Designing a minibinder against a Rap1a/Tai family immunity protein

The target was a Rap1a/Tai family immunity protein from Polynucleobacter. The site lay mostly along one helical stretch, with a neighbouring loop at its edge.

The target had this sequence: MKYRLYILASSLYVMATAQAVAQEKIRVPSTQEVISTCKTPSSPESRSFCIGYVTAVYDSYMVSRKPKKVESLICMNQPASTRDEVIADLTKWSDKHPEYAMEPAAGNILRFFSERFPCKKSVKR

The starting design was a three-helix minibinder of 74 residues: MSEIEKAMKIIENDEELKDETKAFKKALKKYIAMLKEKEGWSDEELEGFFEGYQQIYISVYLKLKEELKKKKKS

Predicted structure:
């Protein structure tokens, strides 16, 4: 159990490097694809896809770190930003990083979260 | 059947990772219930959330299977 959850956290990071193997059966969307959906959704379903995808990225990271005593890189503070505010910030952040456009979205969403919601006491690492 | 639905059918029948899949489905059901009952999301909105959330779990599942395969060989 604990080992499997620990591998999940490593898998999110390594998933960007193992993209080619998974891509033959199930396509992993690029940052550009997810961000464009978040930015200008064509339907309520597309908007909600964005929210579900981003939520799952965060949940997978937090679950995988729970059995370890390793410091989190993401600290979601209160008072909370709304769901819509976080998505807007994500799209603005992505616009500043066109070099990430073709990379897998999951890794870049984690990168965004760590920059947007940093843990103040973790700066020295 | 969509590619996501085909993949989830396979994943749901995998006894090796059934606890992980059960935990995923439990978390997803909890979100769906909350979004429907407390935020009033439509069926279309709930389907979109469901699809986005599942796509991440499918990627995670594939990685977990790969890691377990390596462990059995070592």
């Amino acid at each position: 159990m604990k080992y499997r959850l620990y591998i999940l956290a490593s898998s999110l990071y390594v998933m960007a490097t193992a993209q080619a193997v998974a891509q033959e059966k199930i396509r992993v969307p690029s940052t550009q694809e997810v961000i464009s959906t978040c930015k200008t959704p064509s339907s309520p379903e597309s908007r909600s896809f964005c929210i579900g995808y981003v939520t799952a990225v965060y949940d997978s990271y937090m679950v995988s770190r729970k059995p370890k005593k390793v410091e989190s890189l993401i600290c979601m503070n209160q008072p909370a930003s709304t769901r819509d505010e976080v998505i807007a910030d994500l799209t603005k952040w992505s616009d500043k990083h066109p070099e990430y456009a073709m990379e897998p979205a999951a890794g870049n969403i984690l990168r965004f979260f760590s920059e947007r919601f940093p843990c103040k006491k973790s700066v020295k690492r | 059947m969509s590619e996501i639905e085909k993949a989830m059918k396979i994943i749901e029948n995998d006894e090796e990772l059934k606890d992980e899949t059960k935990a995923f489905k439990k978390a997803l059901k909890k979100y769906i219930a909350m979004l429907k009952e407390k935020e009033g999301w439509s069926d279309e909105e709930l389907e979109g959330f469901f699809e986005g959330y599942q796509q991440i779990y499918i990627s995670v599942y594939l990685k977990l299977k790969e890691e377990l395969k390596k462990k059995k060989k070592s």

All structures here were computed, and every verdict on binding was predicted from a modelled interface score, not measured.

At the start, the binder's third helix made most of the contacts, with its F49 and Y53 lying against target G52 and T55. Binder Y31 and Y53 both hydrogen-bonded to target D59, and binder E39 formed a salt bridge with target R83. Each mutant carried replacements in the binder and was compared with the current lead, the best design up to that point.

The first mutant, Q55D/E67I, ranked worse than the starting design. In the third helix, binder Q55 had hydrogen-bonded to the backbone of target R27 and rested against target P29 and Y53. The shorter aspartate kept only the contact with Y53. Binder position 67 made no lasting contact in either form, so lost reach was a plausible cause, though the replacements were not separated.

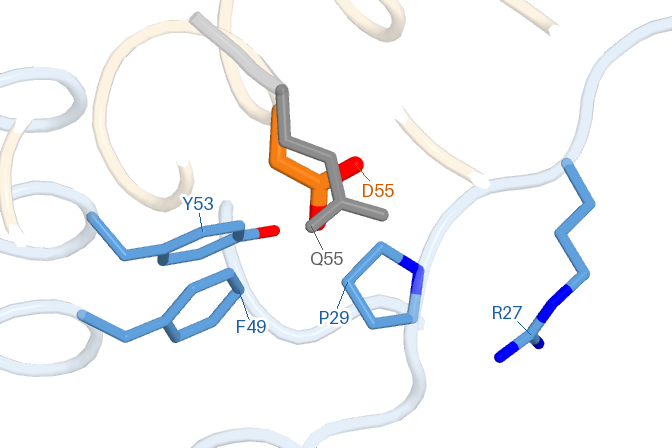
Q55D is shown near target R27, P29, F49 and Y53, with the old side chain gray, the new one orange and the target's residues blue. Dashes in these pictures mark polar contacts in a single prediction; a bond that most other predictions lack is treated as absent in the text.

G52L was far inferior by the score. Binder G52, in the third helix, had only grazed target F49, G52 and Y53, and with leucine there the binder could not be placed reliably. Glycine has no side chain, and it probably let the two helices approach more closely than leucine would allow.

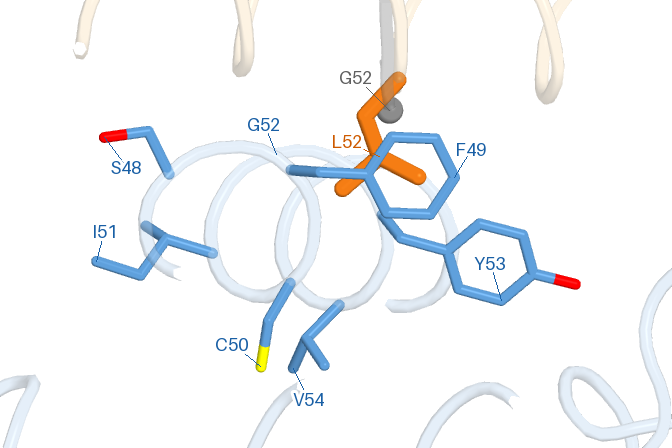
G52L is laid onto the earlier design's pose, beside target residues S48 through V54.

E44S left the ranking about level. Near the start of the third helix, binder E44 had touched target P44 and E45, putting two negative charges close together. Serine removed that pairing and hydrogen-bonded to target E45, but lost the proline contact. The gain and loss may have cancelled, and the starting design remained the current lead.

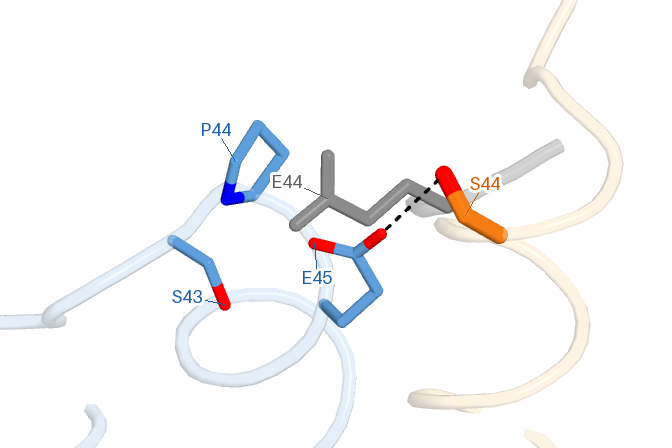
E44S is shown with target S43, P44 and E45.

E12D/E51K ranked better and became the current lead. Binder E51, in the third helix, had also sat near the negative charge of target E45. Lysine turned that repulsion into a salt bridge while still lying against target F49. The pose shifted, bringing binder L62 onto target I26. Since binder position 12, in the first helix, had no stable contact, the charge reversal was the likelier cause, although it was not tested alone.

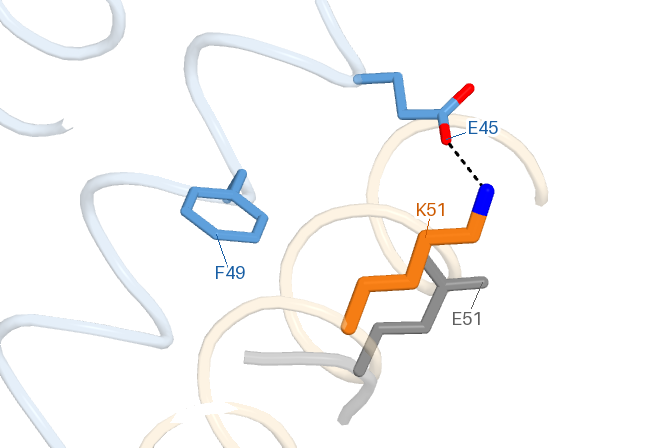
E51K is shown with target E45 and F49.

By the score, E45W/Y61F was inferior. Tryptophan at binder position 45 kept the backbone hydrogen bond to target S48 and added packing against target P44, R47 and S48. The binder shifted, however, and while it gained contacts elsewhere, its A7 left target I26 and its E44 left target P44. Binder position 61 had no regular partner before or after. The contacts did not clearly explain the decline.

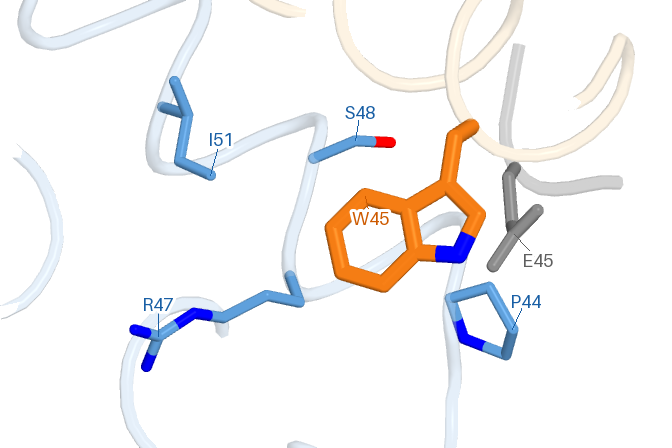
E45W is shown with target P44, R47, S48 and I51.

K73N ranked about the same as the current lead and was not kept. Near the binder's C-terminus, neither lysine nor asparagine held on to the target, which fitted the result even though the pose moved.

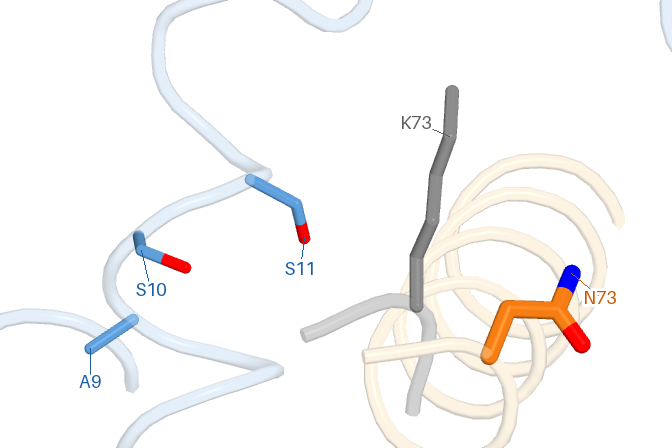
K73N is shown with target A9, S10 and S11.

I56A was superior by the score and was carried forward. In the third helix, isoleucine had nestled against target Y53, A56 and V57, and alanine kept the first two of these. As the pose adjusted, binder Y53 settled onto target G52, while binder F49 lost a backbone hydrogen bond to target S48. Isoleucine branches right beside the backbone, so an unbranched residue that favors helices may have seated this segment more comfortably.

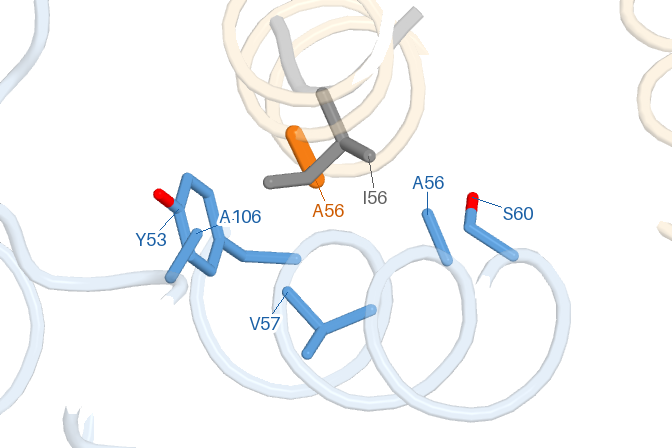
I56A is shown with target Y53, A56, V57, S60 and A106.

S59Y/L62S made no real difference to the ranking. Binder S59 had only brushed the target, whereas tyrosine reached target V28, P104 and A106, and binder Q55 regained its hydrogen bond to the target R27 backbone. One turn along the helix, serine gave up the hydrophobic contact between binder L62 and target I26. These effects possibly offset each other, and neither replacement was retained.

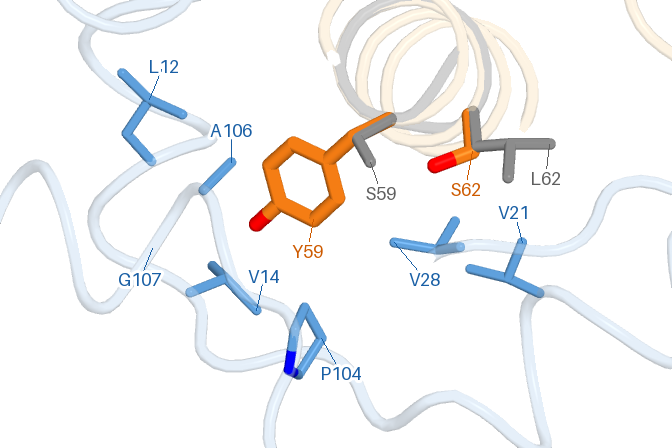
S59Y/L62S is shown with the old binder laid onto the new pose, among target residues including V28, P104 and A106.

E45Q/S74A also ranked level with the current lead. Binder position 45 kept its backbone hydrogen bond to target S48, while the terminal residue 74 found no consistent partner as serine or alanine. The pair was set aside.

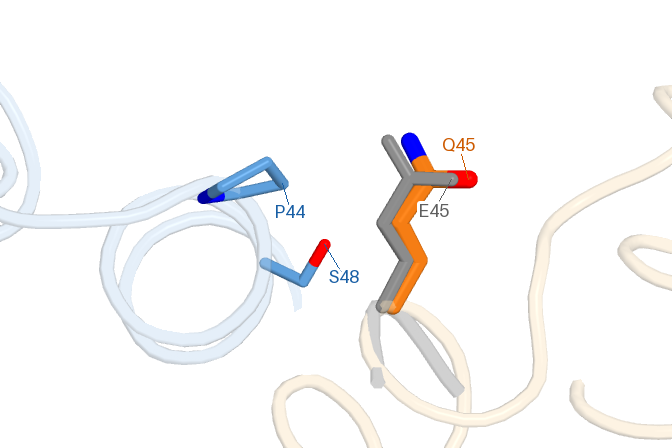
E45Q is shown with target P44 and S48.

E45Q on its own was neither superior nor inferior by the score. The backbone hydrogen bond to target S48 again survived, suggesting that the charge at this binder position mattered little. The current lead stayed as it was.

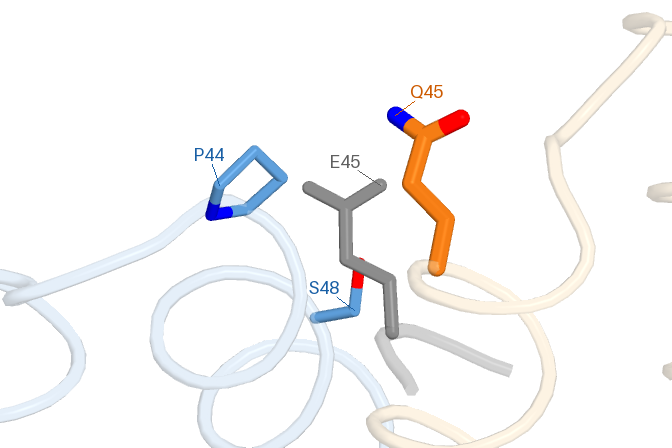
The single replacement E45Q is shown beside target P44 and S48.

E44Q/L62P ranked far worse. Glutamine at binder position 44 touched target E45 but no longer P44, and proline at position 62 lost target I26. In the shifted pose, binder Q55 came away from target P29, although binder F24 reached target D59, S60 and V63. Proline lacks the backbone hydrogen that a helix relies on, so distortion of the third helix was a reasonable suspicion, but neither replacement was tried alone.

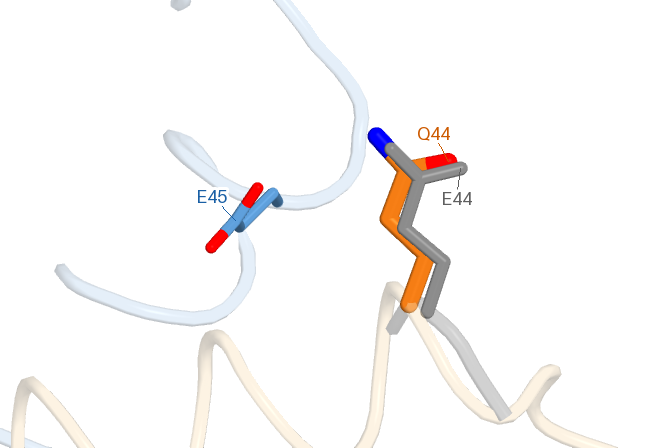
E44Q is shown near target E45, with the old binder laid onto the new pose.

A56E scored on a par with the current lead and was not adopted. Glutamate kept alanine's contacts with target Y53 and A56, reached target V57 and hydrogen-bonded to target Y53. The backbone bond between binder F49 and target S48 also returned. Small size therefore seemed unnecessary at binder position 56. What alanine and glutamate shared was the absence of isoleucine's branch near the backbone.

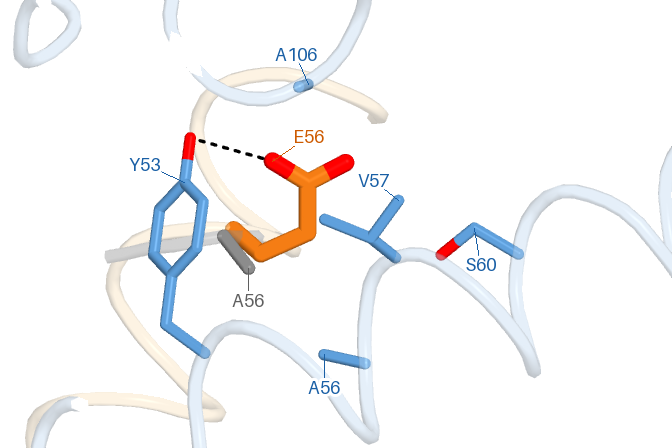
A56E is shown with target Y53, A56, V57, S60 and A106.

F49Y/L62W proved inferior by the score. Binder F49 had lain across target I51, G52 and T55, and tyrosine lost the threonine contact. Tryptophan at binder position 62 kept target I26 and added target E24. The tyrosine hydroxyl may have suited that largely nonpolar patch poorly, though the bulky tryptophan could also have been responsible.

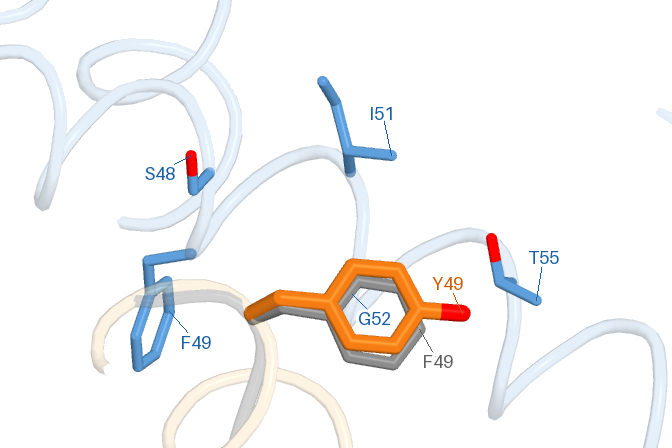
F49Y is shown with target S48, F49, I51, G52 and T55.

G52Y ranked far worse than the current lead. Where binder G52 had skimmed target F49, G52 and Y53, tyrosine left no trustworthy model of the complex. An aromatic side chain had now fared like the aliphatic leucine, strengthening the inference that there was no room for bulk between the helices.

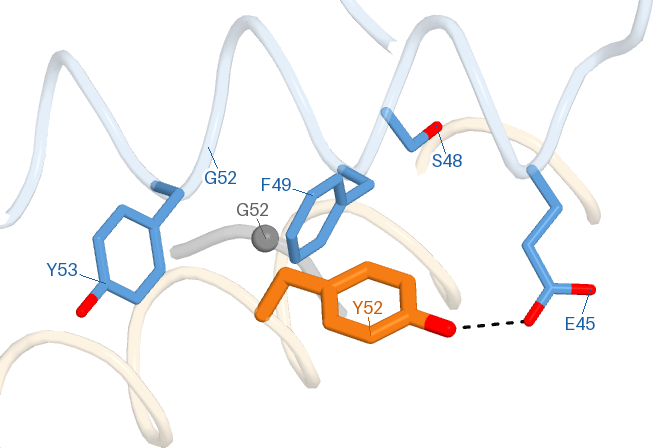
G52Y is shown with target E45, S48, F49, G52 and Y53.

F24L/E45Q was superior by the score and became the current lead. In the second helix, binder F24 had made no persistent contact, but leucine fitted against target D59, S60 and V63. Binder E20 and A23 joined it on target V63, and binder S59 met target V28, while binder E44 left target P44. Binder Q45 kept the backbone bond to target S48. Because E45Q alone had been neutral in the same background, the gain pointed to F24L, whose smaller side chain perhaps let the second helix settle closer.

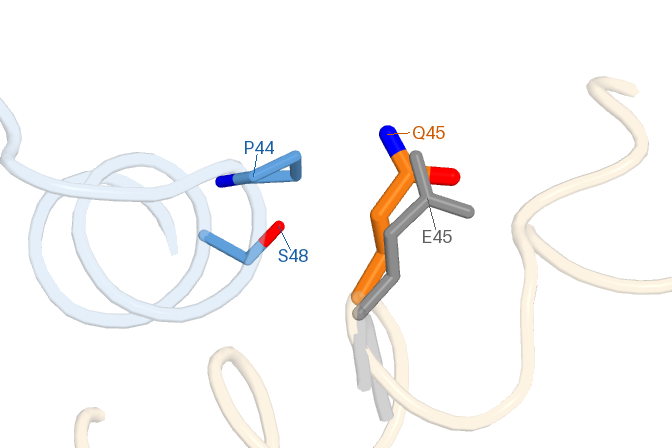
E45Q is shown next to target P44 and S48.

I10M brought no appreciable change in rank. In the first helix, binder I10 had lacked a stable contact, and the longer, flexible methionine reached target I26. That contact at the rim apparently added little, and the replacement was not kept.

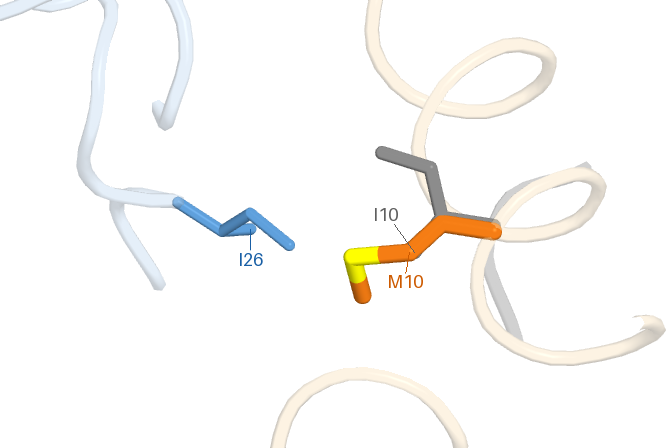
I10M is shown near target I26, with the old binder laid onto the new pose.

The best design overall carried E12D/F24L/E45Q/E51K/I56A. It ranked far better than the start, and its interface was predicted with confidence.

Its sequence was: MSEIEKAMKIIDNDEELKDETKALKKALKKYIAMLKEKEGWSDEQLEGFFKGYQQAYISVYLKLKEELKKKKKS

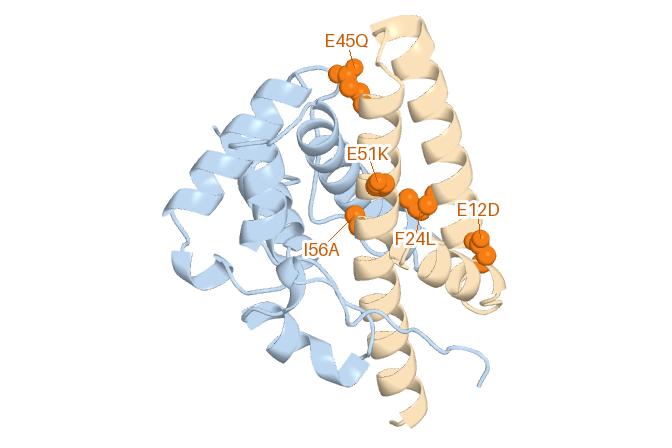
The whole final complex is shown with the target pale blue, the binder pale orange and the side chains that differ from the start as orange spheres.

The predictions favored a binder whose third helix lay close along the target, with glycine at binder position 52 and a residue unbranched near the backbone, alanine or glutamate, at 56. Around these, binder F49 and Y53 supplied aromatic packing on target G52 and T55. Binder Y31 and Y53 hydrogen-bonded to target D59, binder W41 covered target S48 and I51, and binder E39 paired with target R83, though those four binder residues were never varied.

Farther out, the predictions favored a positive charge at binder position 51 facing target E45, leucine at 24 against target D59, S60 and V63, and glutamine at 55 reaching target P29. The clearest thing to avoid was bulk at binder position 52. On the weaker evidence of paired replacements, proline or tryptophan at 62, aspartate at 55, tyrosine at 49 and tryptophan at 45 were also disfavored. Extra contacts often brought no gain, and predicted binding seemed to depend more on close fit and matched charge.